Mutating a nanobody against translation initiation factor 1

The target was translation initiation factor 1 (EIF-1/SUI1) from Prochlorococcus: MSKGGWSEFNDPLKTIGSNTQNSVTPKGKRQVRLERTRSGKKGKLVTVIKGLELEQVEAKKILKNLKIACGTGGAVKGDFLELQGDQISKAQNFLLKEGFRPKQSGG

The starting nanobody, numbered sequentially along its chain: QVQLVESGGGLVQSGDSLRLSCTASGRLLDLVNVGWYRQAPGKRRELVADIFIDGDTIYADSVKGRFTISRDNTKDTVYLQMNSLKPEDTAVYYCNALSPDFTGSYWGKGTQVTVSS

Modelled complex:
């Protein structure tokens, strides 16, 4: 049984070809990067997720699921997602199960 | 294991309403989110609406103001009320749910919605 798996048939973002407006790159081939950094006037530690190549409504859904999975806050910031605190491990695990191949940048 | 069964699809005319139902074989309250995707011929599957365990909802811009997602936990059912239907809404509508431990998604087999002029 598909425990922790995700079939290509059931991937709503899996497509053929490429396009400039919305990503047609399969999730597993997108250049997804996770990094810890500091944000805002207080320089608070955040986890930044880049390269998801999602439409805004999908980005909102992924962010909400990440906030629930990590127990933290976050926001969509243009073309990347931001989670409060160091969420690298939880975000990486979630994104792998969603069919992405995220890589950590820097550390 | 959770099974999702969609119903309520059909053929209607532009301007009509339909209500889709998605019934879970398990406990709806155990799911992180339940929602609807749709796929038209020759197009990729797209998110339509989602309702989360905390009651928050998300809608695609193309359906805001026309579609409403809701749930009835006593019947383990999520509804999609689709008003003011347009030919562009023609698609197979799939129910989708995320497991509570984030180990995977469940998908229904889909229900056809066809909107004629």
């Amino acid at each position: 049984m598909s425990k922790g798996g995700w079939s290509e048939f059931n991937d709503p973002l899996k497509t053929i070809g490429s396009n400039t407006q919305n990503s047609v790159t399969p999730k597993g081939k997108r250049q997804v990067r996770l990094e810890r950094t500091r944000s805002g006037k207080k320089g608070k530690l955040v986890t930044v997720i880049k390269g998801l190549e999602l439409e805004q409504v999908e980005a909102k859904k992924i962010l909400k699921n990440l906030k629930i999975a990590c127990g933290t806050g976050g926001a969509v910031k243009g073309d990347f997602l931001e989670l409060q605190g160091d969420q690298i491990s939880k975000a990486q695990n979630f994104l792998l199960k969603e069919g992405f191949r995220p890589k950590q940048s820097g550390g | 294991q959770v099974q999702l069964v969609e119903s309520g699809g059909g053929l209607v005319q532009s301007g009509d309403s339909l209500r889709l139902s998605c019934t879970a074989s398990g406990r709806l309250l155990d799911l992180v989110n339940v929602g609807w995707y749709r796929q038209a011929p020759g197009k990729r599957r797209e998110l339509v609406a989602d309702i989360f365990i905390d009651g928050d909802t998300i809608y695609a811009d193309s359906v805001k103001g026309r579609f409403t997602i809701s749930r009835d936990n006593t019947k383990d059912t999520v509804y999609l009320q689709m008003n003011s239907l347009k030919p562009e809404d023609t698609a197979v509508y799939y129910c989708n749910a995320l497991s509570p431990d984030f180990t995977g998604s469940y998908w229904g087999k889909g229900t056809q919605v066809t909107v004629s002029s």

All structures and effects on binding described here were predicted by computation, not measured in a laboratory.

1. The first variant changed F to I at position 52 and D to A at position 56, both in the binder's CDR2. F52 had rested against target K61 and K64, and D56 had formed a salt bridge with target K64. In the computational screen, the pair was predicted to weaken binding greatly. No reliable complex emerged, possibly because the lysines lost both an aromatic surface and a counter-charge.

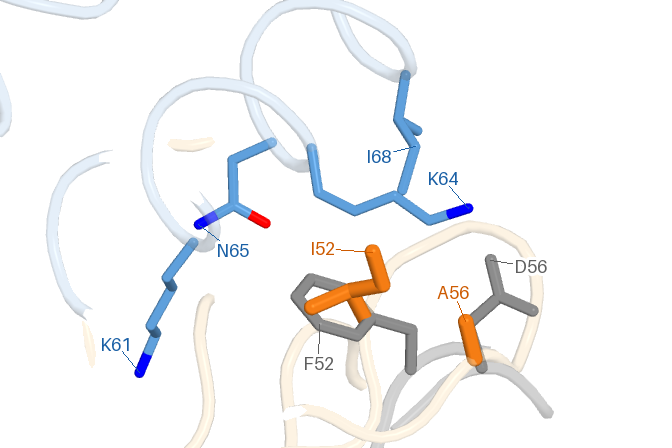
F to I at 52 and D to A at 56 on the starting pose near target K61 and K64, with old side chains gray, new ones orange and target residues blue. Throughout, dashed lines are the polar contacts of just the one model drawn; the text goes by what most predictions agree on, which may be fewer bonds.

2. Next came D to L at positions 50 and 56 in CDR2, where the aspartates had paired with target K61 and K64, respectively. This variant was expected to bind far less tightly than the current lead, the starting design. Its placement was uncertain. Leucine can lie along a lysine's hydrocarbon stem but cannot balance its charged tip, which probably mattered here.

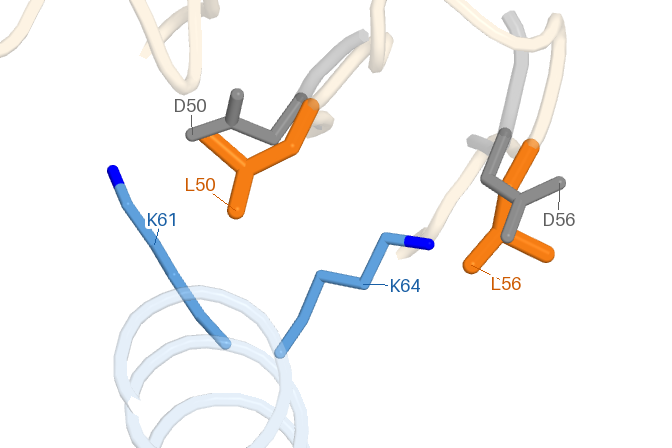
D to L at 50 and 56, overlaid on the starting pose beside target K61 and K64.

3. This variant combined D to E at position 50 with F to S at position 102. D50 had bridged to target K61, while F102 in CDR3 had covered target I68, A69 and F94. Were these mutations adopted, the predicted hold would be much weaker. The model found no convincing arrangement. Serine probably left the hydrophobic patch uncovered, and glutamate, though still acidic, may have been too long.

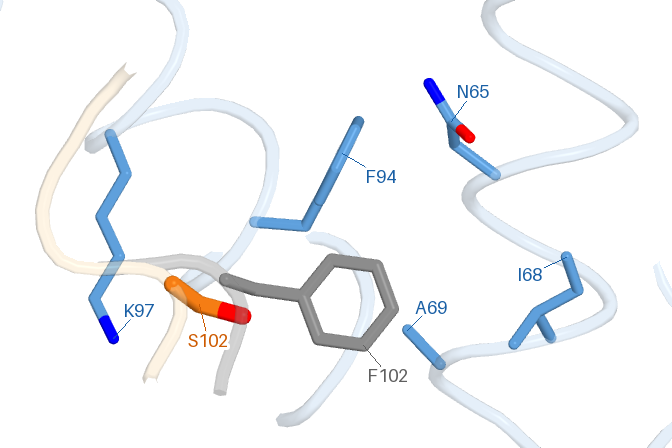
F to S at 102, overlaid on the starting pose near target I68, A69 and F94.

4. N to D at position 33 in CDR1 came with I to W at position 58 in CDR2. N33 had hydrogen-bonded to target N65, and I58 had leaned on target K61. With both in place, the binder was predicted to fall far short of the current lead. No trustworthy contacts could be read. Tryptophan may have crowded the lysine, or the loss of asparagine's hydrogen-bond donor may have hurt.

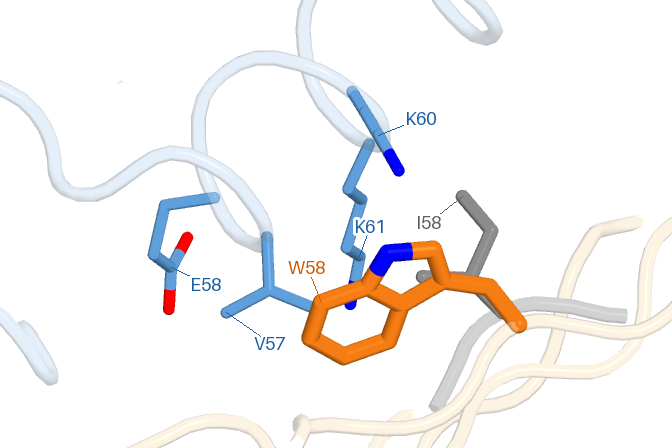
I to W at 58, overlaid on the starting pose near target V57, E58, K60 and K61.

5. The mutations were D to Y at position 54 and F to T at position 102. D54 in CDR2 had made a salt bridge with target K64, and F102 had sat on the target's hydrophobic patch. Given these, the model expected sharply diminished binding. It could not settle on a pose. Losing the charge pair, the large nonpolar ring or both could account for that.

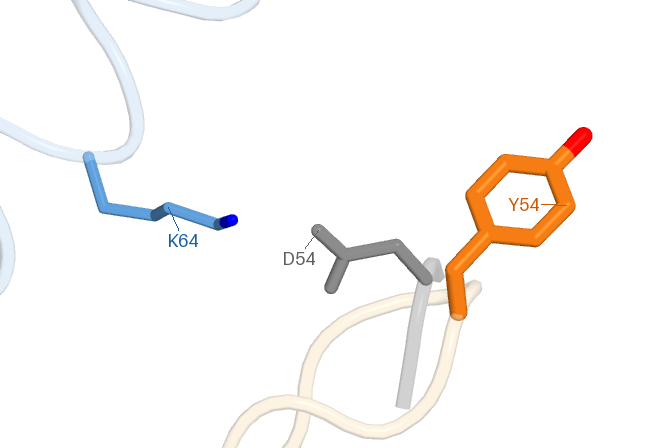
D to Y at 54, overlaid on the starting pose beside target K64.

6. F to Y at position 52 was paired with D to P at position 54. Both old residues had contacted target K64, and F52 also target K61. The screen predicted much weaker binding, with no dependable pose. Tyrosine kept the ring, but proline removed a charge and may have distorted CDR2, so the added hydroxyl could not be judged separately.

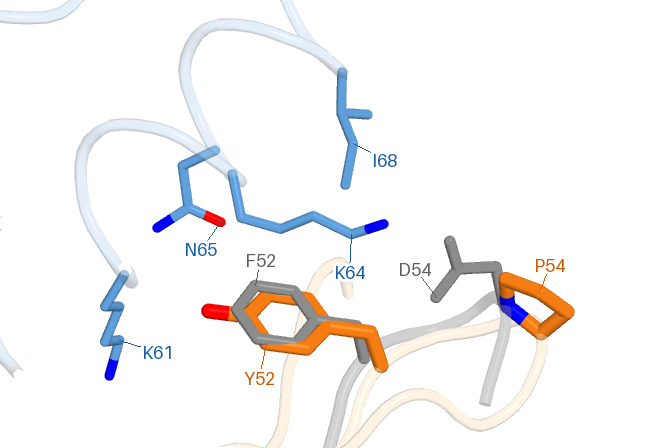
F to Y at 52 and D to P at 54, overlaid on the starting pose near target K61 and K64.

7. This variant carried N to Q at position 33 and F to W at position 52, altering the hydrogen-bond partner of target N65 and the ring against target K61 and K64. It was expected to bind far less tightly than the current lead. The binding geometry was unresolved. Both mutations kept the chemical class while adding size, which suggested limited room at one or both sites.

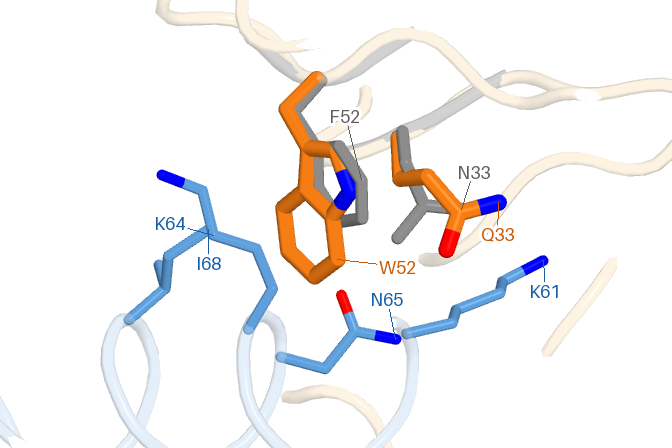
N to Q at 33 and F to W at 52, overlaid on the starting pose near target K61, K64 and N65.

8. Here F to W at position 52 accompanied D to E at position 54. F52 had lain against target K61 and K64, and D54 had paired with the latter. If these were adopted, the target would be held much more weakly, by prediction. No credible complex formed in the model. An aromatic ring and an acid were still present, so shape and reach probably counted too.

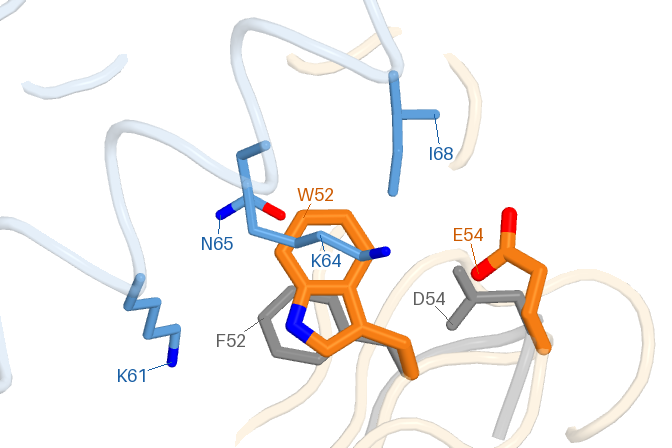
F to W at 52 and D to E at 54, overlaid on the starting pose near target K61 and K64.

9. In CDR3, F to E at position 102 joined S to Y at position 105. F102 had contacted target I68, A69 and F94, whereas S105 had only grazed target E98. With these in place, the modelled binder badly underperformed the current lead and could not be placed reliably. A charge on the nonpolar patch was a plausible cause, although the bulky tyrosine may have contributed.

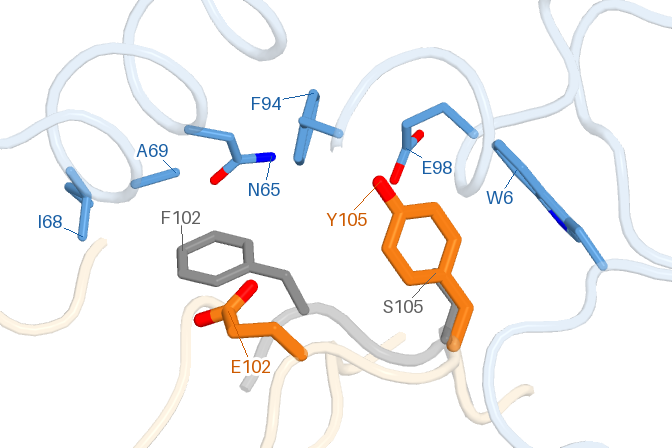
F to E at 102 and S to Y at 105, overlaid on the starting pose near target I68, A69, F94 and E98.

10. Also in CDR3, P to L at position 100 came with T to S at position 103. P100 had made no consistent target contact, and T103 had just brushed target K97. Given this pair, the model expected improved binding, and the variant became the current lead. L100 and S103 touched the target no more than their predecessors had. However, the pose shifted, the binder's F102 backbone gained a hydrogen bond to target K97, and binder K64 moved clear of the similarly charged target K60. Replacing proline or the branched threonine may have let the loop settle differently.

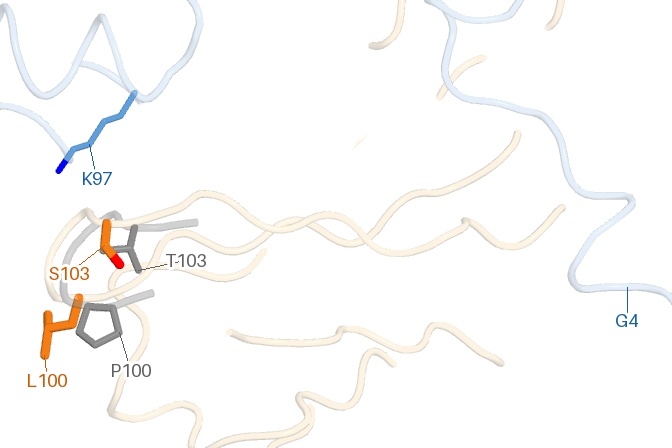
P to L at 100 and T to S at 103, with target G4 and K97.

11. With L100 and S103 carried forward, the next variant added V to N at position 32 and F to D at position 52. V32 in CDR1 had lightly touched target N65 and I68, and F52 still lay against target K61 and K64. The screen predicted a large loss of binding and gave no clear pose. An acid beside lysines might seem attractive, but aspartate probably could not replace the ring's broad surface.

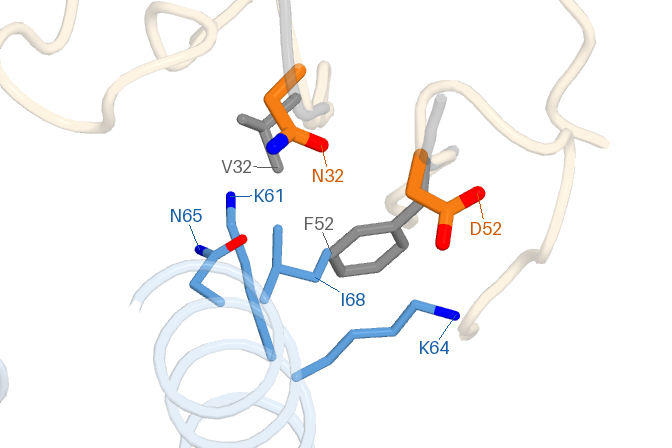
V to N at 32 and F to D at 52, overlaid on the lead's pose near target K61, K64, N65 and I68.

12. V to N at position 32 was combined with I to L at position 58. V32 had skimmed target N65 and I68, and I58 had contacted target K61. This variant was expected to bind about as well as the current lead, and was not kept. In a shifted pose, N32 hydrogen-bonded to target N65, L58 reached target K60 as well as K61, and binder F102 picked up target N65. Meanwhile, binder N33 and L98 lost their contacts with target N65, binder N96 lost its hydrogen bond to target K61, and binder E46 approached the similarly charged target E55. The gains and losses may have cancelled.

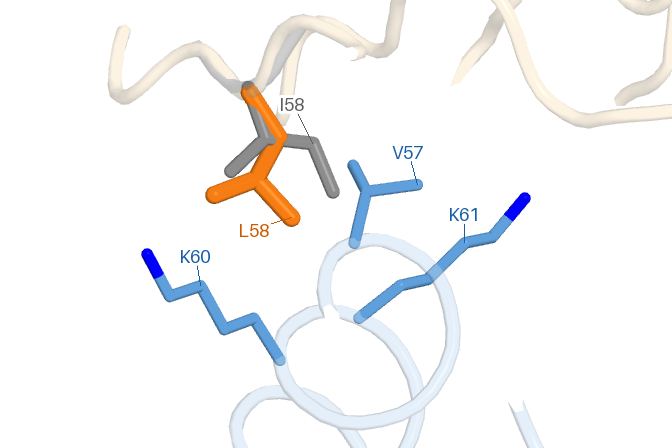
I to L at 58, with target V57, K60 and K61.

13. I to L at position 58 was next paired with G to N at position 104. I58 had rested on target K61, while G104 in CDR3 had no lasting target contact. With these adopted, the target was predicted to be held more tightly, and the variant became the current lead. L58 spread across target V57, K60 and K61, while N104 found no regular partner. As the pose shifted, F102 replaced L98 against target N65, and the backbone hydrogen bond to target K97 passed from binder F102 to D101. Binder K64 also returned near target K60. Leucine's broader contact may have helped, but so might an effect of N104 on loop shape.

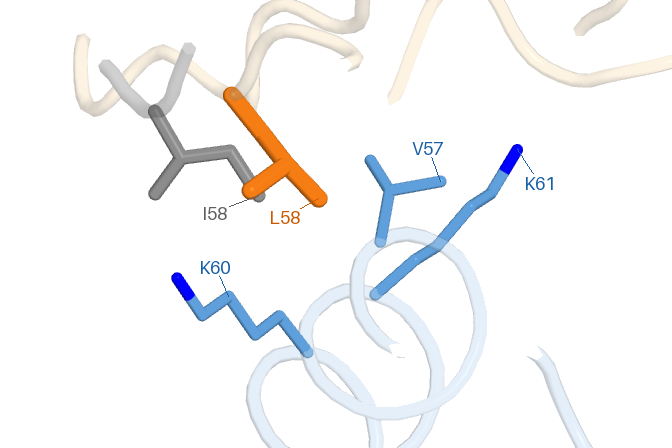
I to L at 58, shown beside target V57, K60 and K61.

14. On the lead now also carrying L58 and N104, the mutations were F to G at position 52 and Y to F at position 59. F52 had contacted target K61 and K64, and Y59 in CDR2 had scarcely reached target V57. With both in place, the binder was predicted to trail the current lead by a wide margin. Its pose was undetermined. Glycine probably left a gap beside the lysines and loosened CDR2, though the lost hydroxyl was not tested alone.

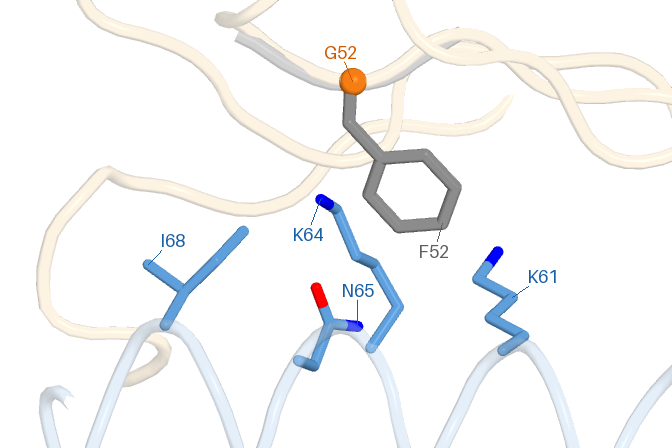
F to G at 52, overlaid on the lead's pose near target K61 and K64.

15. V to N at position 32 came with F to L at position 102. V32 had sat against target I68, and F102 against target N65, I68, A69 and F94. Given these, the model expected greatly diminished binding. N32 hydrogen-bonded to target N65, and L102 kept the hydrophobic patch but no longer reached N65. Binder D101 also lost its backbone bond to target K97. Since N32 appeared in the neutral variant 12, the smaller side chain at 102 was the likelier cause, though that comparison involved a different lead.

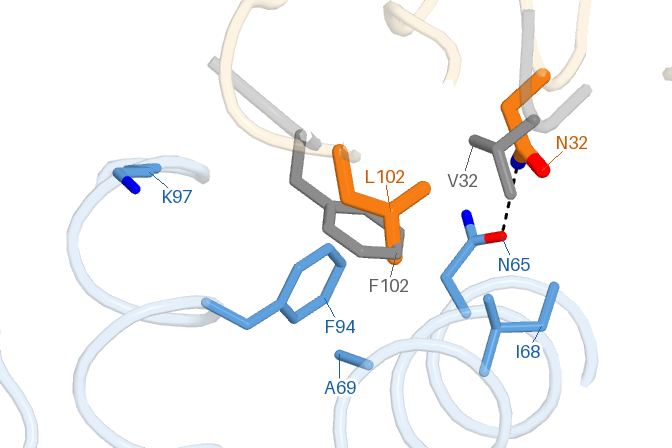
V to N at 32 and F to L at 102, with target N65, I68, A69, F94 and K97.

16. This variant joined V to N at position 32 with S to N at position 105. V32 had contacted target I68, while S105 had no stable partner in this lead. In the screen, the pair was predicted to weaken binding. N32 again bonded to target N65, and N105 grazed target E98, but binder N33 lost its bond to target N65 and F52 lost contact with target K61. As in variant 12, N32 may have displaced an existing hydrogen bond by forming its own.

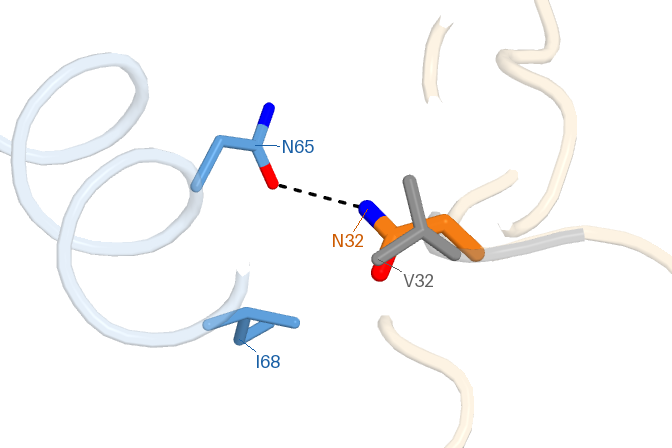
V to N at 32, with target N65 and I68.

17. N to E at position 33 was combined with F to D at position 52. N33 had bonded to target N65, and F52 had lain along target K61 and K64. This variant was expected to bind far less tightly than the current lead. No well-defined complex was obtained. Extra negative charge apparently did not make up for the ring and amide it replaced.

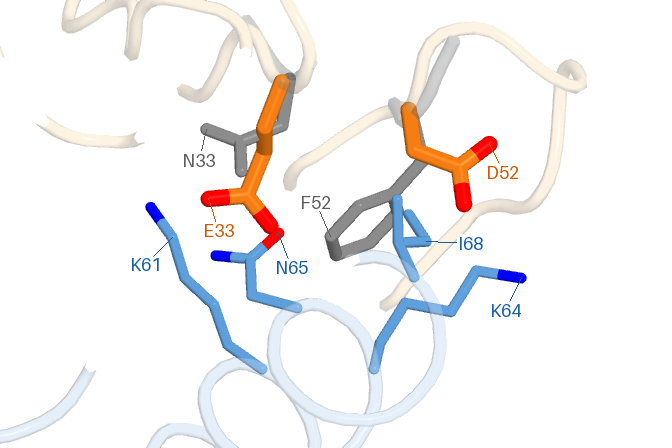
N to E at 33 and F to D at 52, overlaid on the lead's pose near target K61, K64 and N65.

The best design overall was variant 13, with a confidently modelled interface and predicted binding far better than the start. It carried I to L at position 58, P to L at position 100, T to S at position 103 and G to N at position 104.

Its sequence: QVQLVESGGGLVQSGDSLRLSCTASGRLLDLVNVGWYRQAPGKRRELVADIFIDGDTLYADSVKGRFTISRDNTKDTVYLQMNSLKPEDTAVYYCNALSLDFSNSYWGKGTQVTVSS

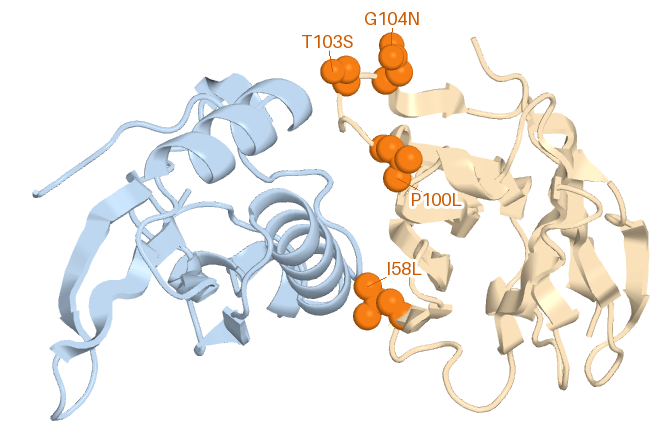
The final complex, with the target pale blue, the binder pale orange and side chains that differ from the start as orange spheres.

The predictions favored a binder that met the target's helical K61 and K64 with both charge and nonpolar surface. Binder D50, D54 and D56 supplied the salt bridges, F52 lay against the lysines, and L47 and L58 extended the contact to target V57. Binder Y37 and N33 offered hydrogen bonds to target K61 and N65, respectively, and R44 to target N22, although the framework positions were never varied. At the target's I68, A69 and F94 patch, the preferred design kept a large aromatic side chain, F102, with the small nonpolar V32 alongside.

Both predicted gains included mutations at CDR3 positions with little or no direct contact, and both came with a new backbone hydrogen bond to target K97. The predictions therefore favored keeping the central contacts and adjusting the residues around them. They disfavored removing the CDR2 acids, trading either phenylalanine for a small or charged residue, and even conservative replacements at these sites. Every variant that altered binder position 33, 50, 52, 54, 56 or 102 was predicted to bind far worse, but mutations always came in pairs, so each position's individual importance remained an inference.